Mutating a nanobody against a bAvd-like domain-containing protein

The starting design is a 120-residue nanobody that sits against a largely helical surface of its target, a bAvd-like domain-containing protein from the Parcubacteria group.

Target sequence: MYNDFPKAHRYTLGGKIEDYFLGLLENIFISIYLPPETKIPRLITAISKLDGIKFFLQIAWENKCIPNEKYATLSENLNEIGRMLGGWKKGLENKEKKTPVEVHVDNEESIR

Starting nanobody: EVQLLESGGGEVQPGGSLRLSCAASGFSSGISVDSWYRQAPGKQREWVSVILTEWYIAYAESVKGRFTISRDNAKNTLYLQMSSLRAEDTAVYYCAKLHFQPGVYPYIYWGQGTLVTVKP

A model of the two together, with the target as the first chain:
Amino acid sequence: MYNDFPKAHRYTLGGKIEDYFLGLLENIFISIYLPPETKIPRLITAISKLDGIKFFLQIAWENKCIPNEKYATLSENLNEIGRMLGGWKKGLENKEKKTPVEVHVDNEESIR
Amino acid sequence: EVQLLESGGGEVQPGGSLRLSCAASGFSSGISVDSWYRQAPGKQREWVSVILTEWYIAYAESVKGRFTISRDNAKNTLYLQMSSLRAEDTAVYYCAKLHFQPGVYPYIYWGQGTLVTVKP
Repeated sequence: MYNDFPKAHRYTLGGKIEDYFLGLLENIFISIYLPPETKIPRLITAISKLDGIKFFLQIAWENKCIPNEKYATLSENLNEIGRMLGGWKKGLENKEKKTPVEVHVDNEESIR
Repeated sequence: EVQLLESGGGEVQPGGSLRLSCAASGFSSGISVDSWYRQAPGKQREWVSVILTEWYIAYAESVKGRFTISRDNAKNTLYLQMSSLRAEDTAVYYCAKLHFQPGVYPYIYWGQGTLVTVKP
């Protein structure tokens, strides 16, 4: 996909897409290994990176930098990943509403 | 039940080539983001390359033009063709699969690693 960009668009749009995609993966990887109470900010960032990828992919497609089939396939995959990240974040938000503040405060005070 | 098994590491001279393989088994249908990472002695694990679909591939700047990631879906195997190897490429190389499937939170699976040594 990246190598199919026209040279002018490859330098600007391809670079943006690559940066956002690497940011997406980084924040997903970090979220997997973080404690549950700290995952939500990283998931918010991951979803923001995913939305950026979708935005720049659409611009690339509208400027004929990628074929319709490649755009449709990648967009479908990214939409599915987005739904799963959103569900993950929502599930964590529901658990956090139960006891987010008291767990944090009690643990820090008792450790000191 | 699920497994990622790396192979193809070894010792090479500078300028040499190696092809790493990562055979995947036991995975359900879904979307996978397949990656190579490496960890040099005394350093943190770093990203090398990623493939989402045959339509999207990216590389770390340090390996662009020298390494090629590919995937054979029929064999469930991820590849990393390494050429023009340098001493700084010496590391344990890991394949990683970030797997998305309906009804399951995403999970990263890691291989055991394969050592690549480029003699100075």

Residues are numbered sequentially along each chain, without an antibody numbering scheme. The structures and binding effects are model predictions, so experiments might tell a different story.

All three binding loops meet the target. In CDR1, I31 lies against target N77, E80 and I81. In CDR2, V50, L52 and Y56 gather around target F21, the latter two also reaching L74, while W55 rests on target K70 and T73. In CDR3, L98, F100 and I108 cover a hydrophobic patch of target I28, F29, I32, I81 and M84, and Y105 and P106 meet target W88. The framework adds further packing, a salt bridge from K64 to target E18 and a hydrogen bond from W110 to target Y33.

Each trial mutates the best design so far, called the reference, and is compared with it. The starting design is the first reference.

1. What happens when L52T/Y56V puts two smaller, branched side chains into CDR2? Predicted binding is reduced. The original leucine and tyrosine both contact target F21 and L74, and shorter replacements may fail to reach this hydrophobic pair. The variant cannot be placed reliably on the target, so its contacts are unknown.

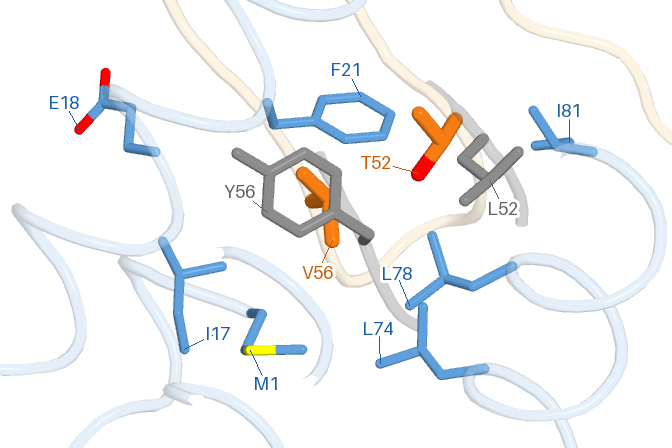
L52T/Y56V near target F21, L74 and I81, with old side chains in gray, new ones in orange and target residues in blue. The close-ups each come from a single predicted structure, whose polar contacts are dashed; some don't hold up in repeat predictions, and the text doesn't count them.

2. How does L52G/Y56G, which removes both side chains, compare with the reference? Predicted affinity decreases sharply. No dependable binding arrangement emerges. Glycine has no side chain to lay against target F21 and L74 and also makes a loop more flexible, and either effect could contribute.

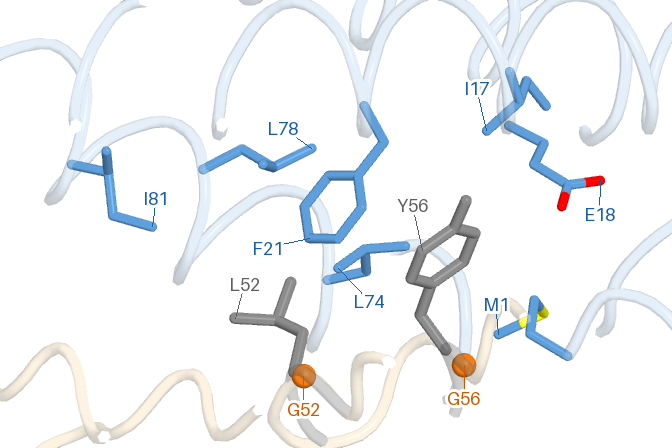
L52G/Y56G laid onto the reference pose, beside target F21, L74 and I81.

3. What does F100V/P106F do in CDR3? It is predicted to diminish binding greatly. In the reference, F100 spans target I28, I81 and M84, and P106 rests on target W88. Valine shortens the reach of one position, while phenylalanine adds bulk and frees the backbone at the other. With the variant's placement uncertain and two mutations made together, the cause stays open.

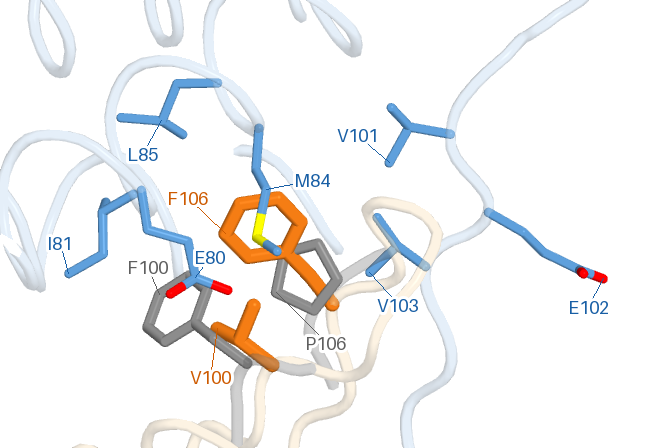
F100V/P106F with target E80, I81, M84 and L85.

4. How does the nanobody fare with Y56R/F100Y? Predicted binding is much reduced. Arginine brings a charge to the position facing target F21 and L74, and tyrosine brings a hydroxyl to the one facing I28, I81 and M84. Both patches are nonpolar, but there is no trustworthy structure, and this trial cannot divide the effect between them.

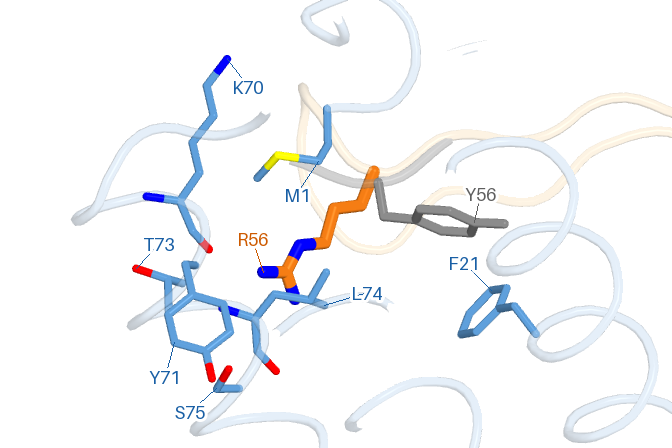
Y56R, with the variant laid onto the reference pose, near target F21, K70, T73 and L74.

5. What about Y56R alone? Predicted affinity again decreases steeply, so this mutation is enough for a large loss without F100Y. The new contacts cannot be assigned. A likely reason is the cost of taking a charged group out of water to lie against target F21 and L74.

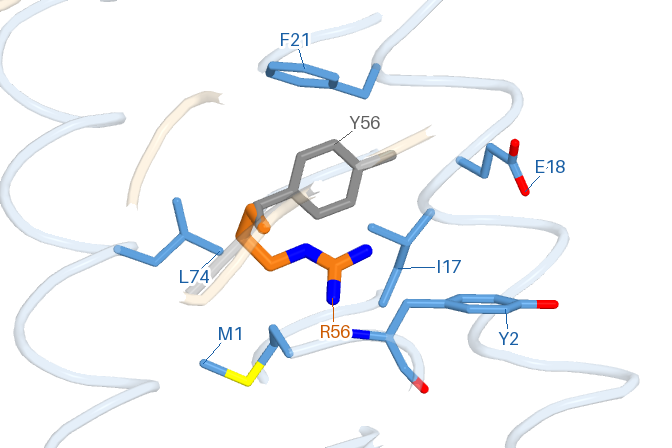
Y56R superimposed on the reference pose, with target I17, E18, F21 and L74.

6. What follows from Y56L at the same position? Predicted binding is greatly improved, and this variant becomes the reference. Leucine keeps the contacts with target F21 and L74. Nearby, binder W55 exchanges target T73 for I66 and P67, and binder A58 gains target L22. A compact, wholly nonpolar side chain may fit this patch better than tyrosine and let its neighbors settle.

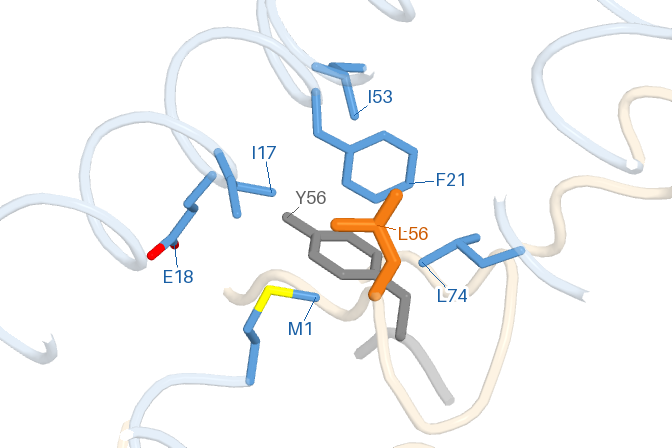
Y56L among target I17, E18, F21 and L74.

7. With Y56L carried forward, how does L52I behave? It is predicted to diminish binding severely. In the reference, L52 touches target F21, L74 and I81, whereas isoleucine retains only F21. Binder P102 also loses target M84. The two side chains are isomers, so shape is the probable cause: branching next to the backbone seems poorly suited to bridging these three residues.

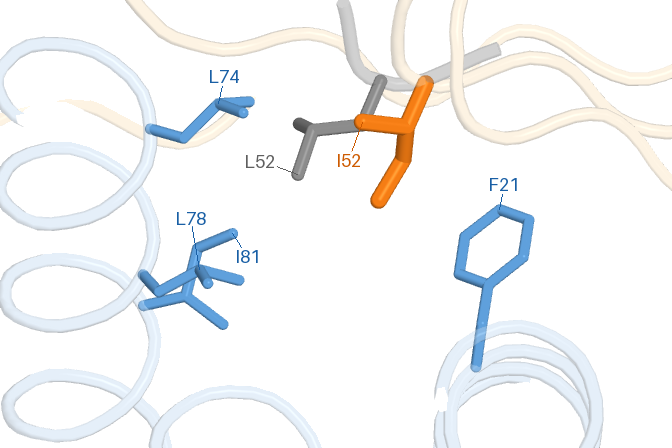
L52I with target F21, L74, L78 and I81.

8. What is the effect of two aspartates, W55D/P106D? Predicted affinity decreases a great deal. W55 lies against target I66, P67 and K70, and P106 against W88, but the aspartates only graze the target. The nanobody shifts, gaining contacts with target F29 and Y33 while losing some with F21, L22 and L25. Small charged groups probably replace the packing of these rings poorly, though their separate effects are unknown.

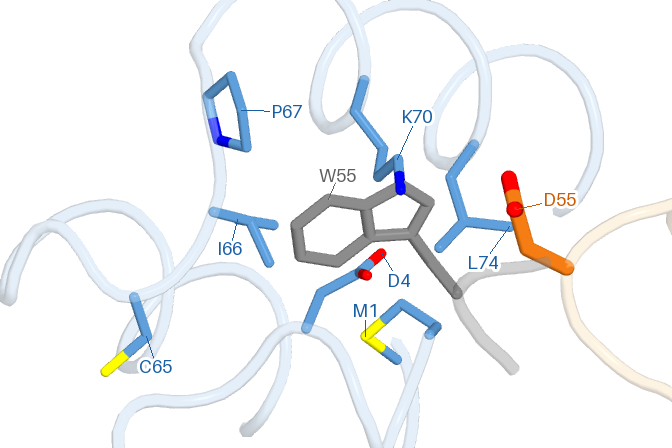
W55D near target M1, I66, P67, K70 and L74.

9. What does F100Y do by itself? Predicted binding is reduced. The phenylalanine of the reference contacts target I81 and M84, while tyrosine contacts E80 and M84, and binder P102 parts from target M84. The added hydroxyl may steer the ring away from the hydrophobic I81 toward more polar surroundings.

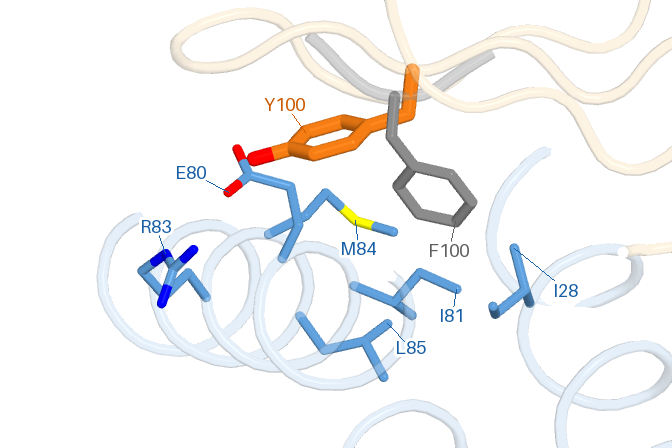
F100Y beside target I28, E80, I81 and M84.

10. How do the two amides of I31N/V50N perform? Predicted affinity decreases. N31 forms hydrogen bonds to target E80 and the backbone of N77 but gives up isoleucine's contact with I81. N50 stays against target F21 and L25, whose side chains offer an amide no partner, and the bond from binder W110 to target Y33 disappears. The new hydrogen bonds apparently do not repay the combined loss of nonpolar packing and hydration.

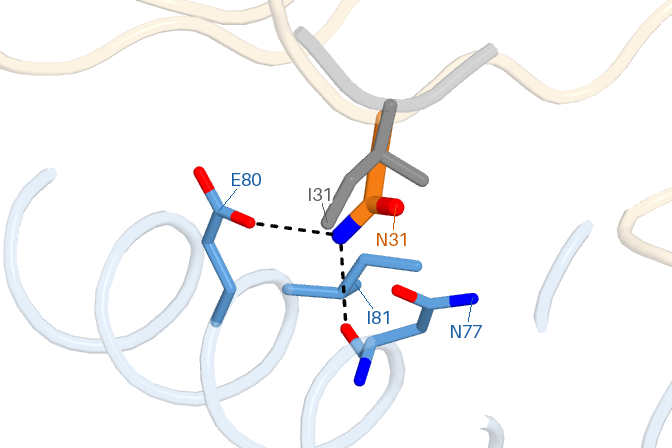
I31N facing target N77, E80 and I81.

11. What results from P106W? Predicted binding is strongly reduced. Proline touches only target W88, whereas tryptophan reaches M84, L85 and W88, with binder P102 losing M84. These contacts alone do not explain so large a drop. Proline may hold CDR3 in a useful shape, or the large indole may crowd the loop.

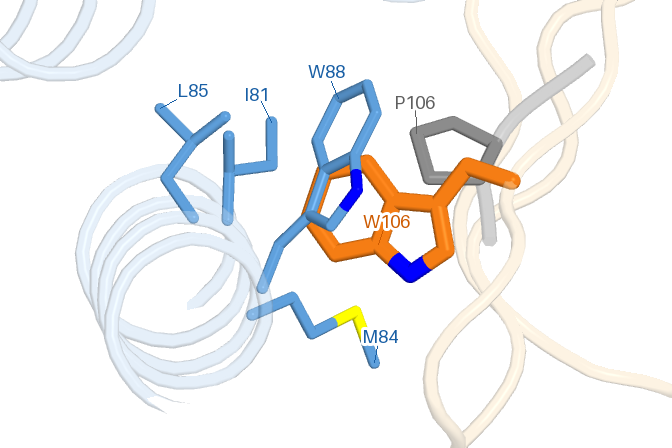
P106W with target I81, M84, L85 and W88.

12. Where does I31Y/Y107V lead? The pair is predicted to diminish binding sharply. Y31 keeps target N77 and I81 but loses E80, and V107 lacks even tyrosine's faint contact with target I32. The nanobody moves, separating its L52, W55 and W110 from target L74, I66 and Y33, respectively. Bulk at 31 could force this movement, or Y107 could be supporting CDR3.

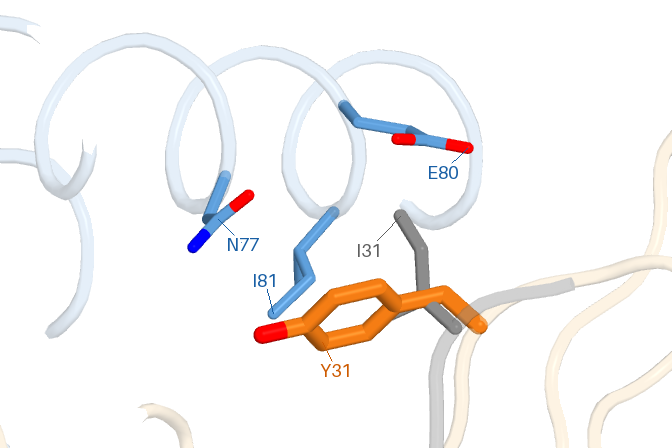
I31Y near target N77, E80 and I81, with the reference binder laid onto the new pose.

13. How does W55M affect the design? Predicted binding is essentially unchanged, and the reference stays. Methionine preserves the contacts with target I66 and K70 and trades P67 for Y2. Binder T53 gains target L74, while binder W110 loses its hydrogen bond to target Y33. Position 55 does not appear to need an aromatic ring.

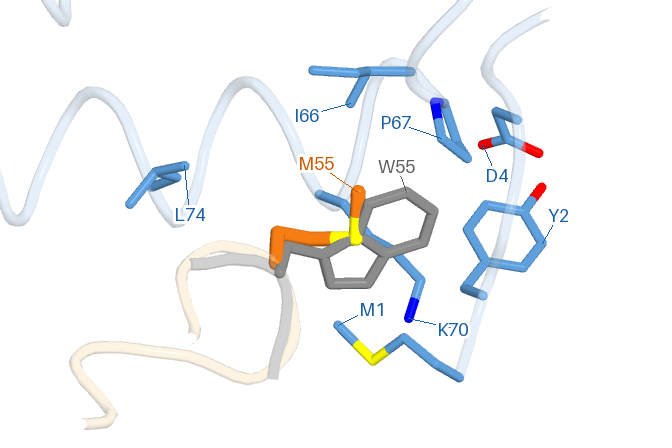
W55M among target Y2, I66, P67 and K70.

14. What comes of I31M/L98R? Predicted affinity decreases heavily. The reference has I31 against target N77, E80 and I81, and L98 against I28, but the variant yields no reliable complex to compare. A charge beside the nonpolar I28 is a plausible cause, although the flexible methionine may contribute too.

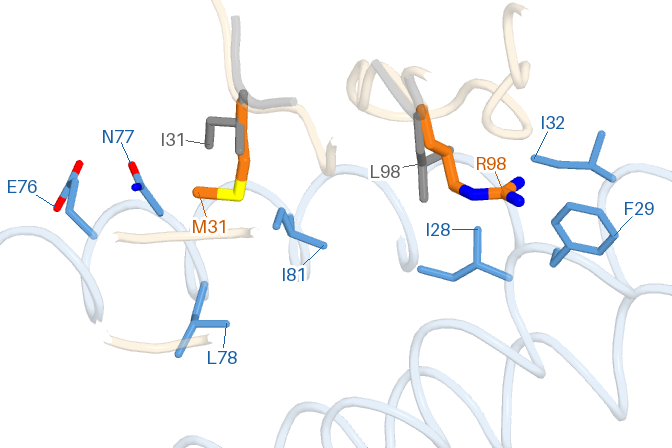
I31M/L98R laid onto the reference pose, with target I28, F29, N77 and I81.

15. What if L52F places a ring in CDR2? Predicted affinity stays about level, so leucine is kept. Phenylalanine retains target F21, L74 and I81 and adds N77 and L78, but binder L56 loses target L74. The site seems to have room for a larger hydrophobic group, with its gains perhaps offset at the neighbor's expense.

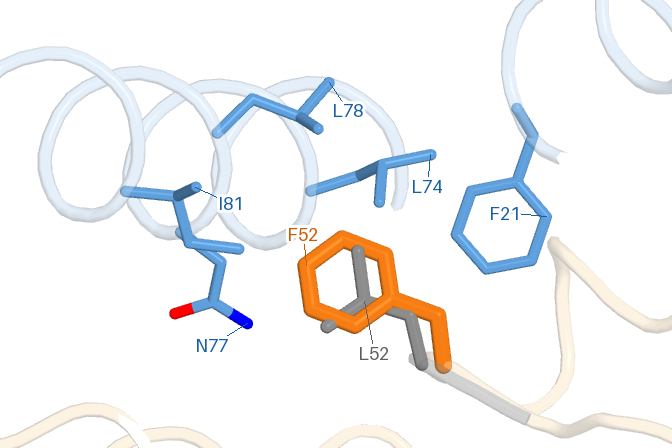
L52F with target F21, L74, N77, L78 and I81.

16. How does the charged pair L56K/P106E compare? Predicted binding is reduced by a wide margin. The variant has no well-defined placement. Lysine replaces the leucine on target F21 and L74, and glutamate replaces the proline on target W88. The result agrees with the earlier losses from a charge at 56 and from replacing P106, without isolating either.

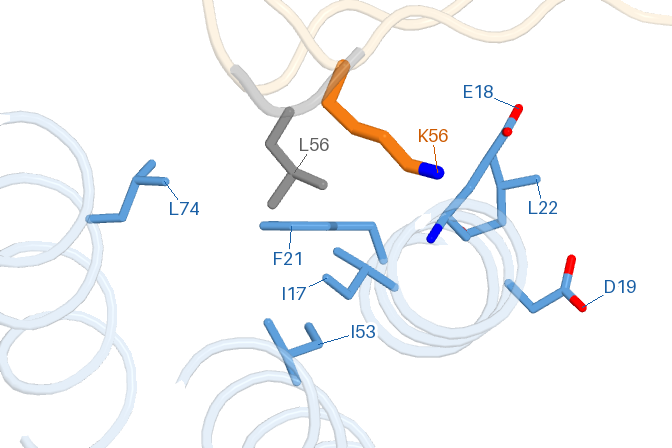
L56K near target E18, F21, L22 and L74.

17. What does Y107F/I108M bring? Predicted binding is about unchanged, and neither mutation is carried forward. F107 skims target I32 much as tyrosine does, while M108 keeps target F29 and lets go of I32. Binder L52 gains target L78, and binder W110 loses its bond to target Y33. Neither the hydroxyl at 107 nor the contact between 108 and I32 seems essential.

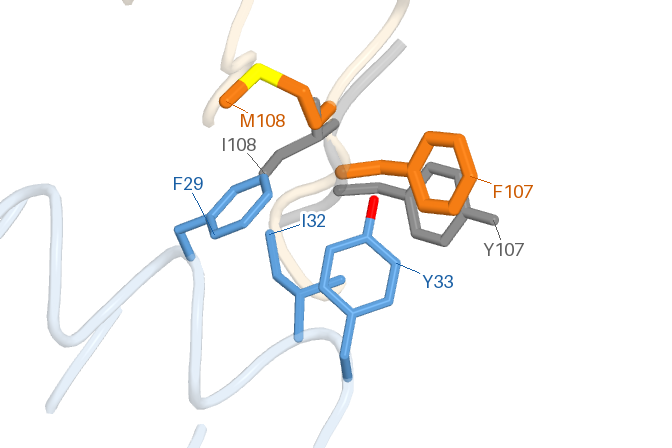
Y107F/I108M beside target F29, I32 and Y33.

18. What happens with the smaller residues of W55T/I108V? Predicted affinity increases, and both mutations join Y56L in the reference. T55 contacts target I66 and L74 in place of I66, P67 and K70, and V108 keeps F29 without I32. Target W88 gains packing from binder F100 and a hydrogen bond from the backbone of binder V104, while binder A58, P102 and W110 lose their links to target L22, M84 and Y33, respectively. Smaller side chains may let the loops reseat, but neither mutation can be credited alone.

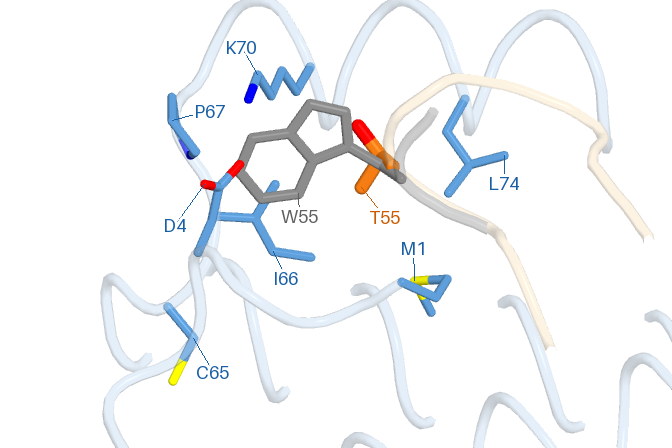
W55T with target I66, P67, K70 and L74.

19. How does A58V/Y105P change this reference? The pair is predicted to boost binding and is carried forward. Alanine touches only target E18, whereas valine also reaches F21 and L22. P105 stays against target W88 as tyrosine did, although W88 loses its contacts with binder F100 and V104. Valine may fill out the hydrophobic cluster and proline may stiffen CDR3, but their shares are unresolved.

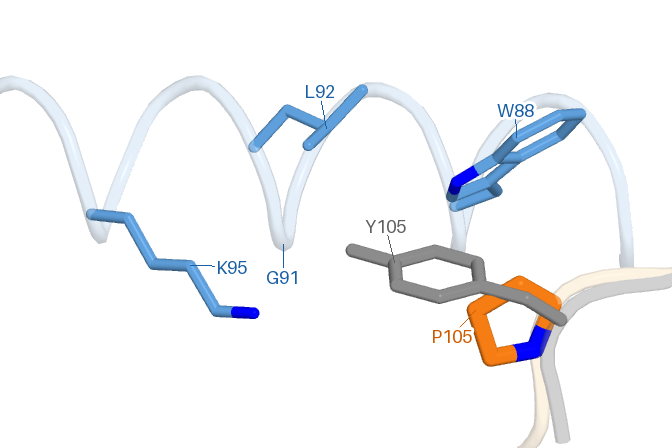
Y105P near target W88, G91, L92 and K95.

The best design overall carries W55T/Y56L/A58V/Y105P/I108V. Its interface is modelled with confidence, and its predicted binding is greatly improved over the start.

Final nanobody: EVQLLESGGGEVQPGGSLRLSCAASGFSSGISVDSWYRQAPGKQREWVSVILTETLIVYAESVKGRFTISRDNAKNTLYLQMSSLRAEDTAVYYCAKLHFQPGVPPYVYWGQGTLVTVKP

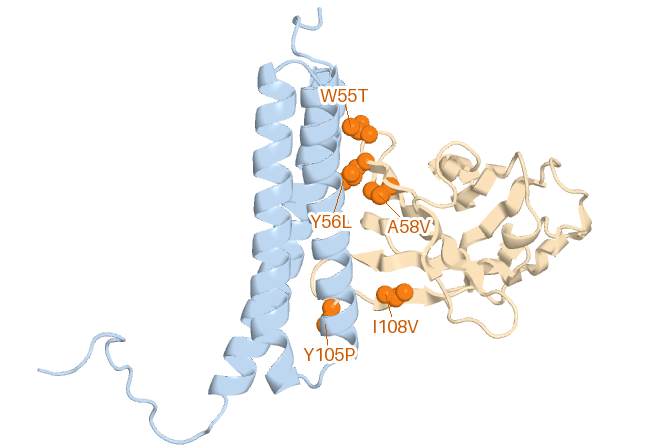
The whole final complex, with the target in pale blue, the binder in pale orange and the side chains that differ from the start as orange spheres.

Against this target, the predictions favor nonpolar side chains of the right shape laid along the helices. One center of the interface is target F21 with L22, L25 and L74, covered by binder V33, W47, V50, L52, L56 and V58. Leucine at 56 is the one gain traced to a single mutation. Position 52 accepts leucine or phenylalanine, both of which reach target F21, L74 and I81. Position 55 is more permissive, taking tryptophan or methionine, or threonine alongside V108.

The other center runs from target I28 and F29 across I81 and M84 to W88. Here the favored design keeps isoleucine at binder position 31, leucine at 98, phenylalanine at 100 and proline at 106, with a modest hydrophobic residue at 108. Proline at 105 is favored together with V58.

The predictions argue against arginine at 56, isoleucine at 52, a hydroxyl on the ring at 100 and tryptophan at 106. Paired mutations also caution against shrinking 52 and 56 together and against putting charged or amide groups on the hydrophobic patches. Extra contacts or hydrogen bonds alone do not ensure higher predicted affinity, and the favored side chains appear to be those that fit their patch while leaving room for their neighbors.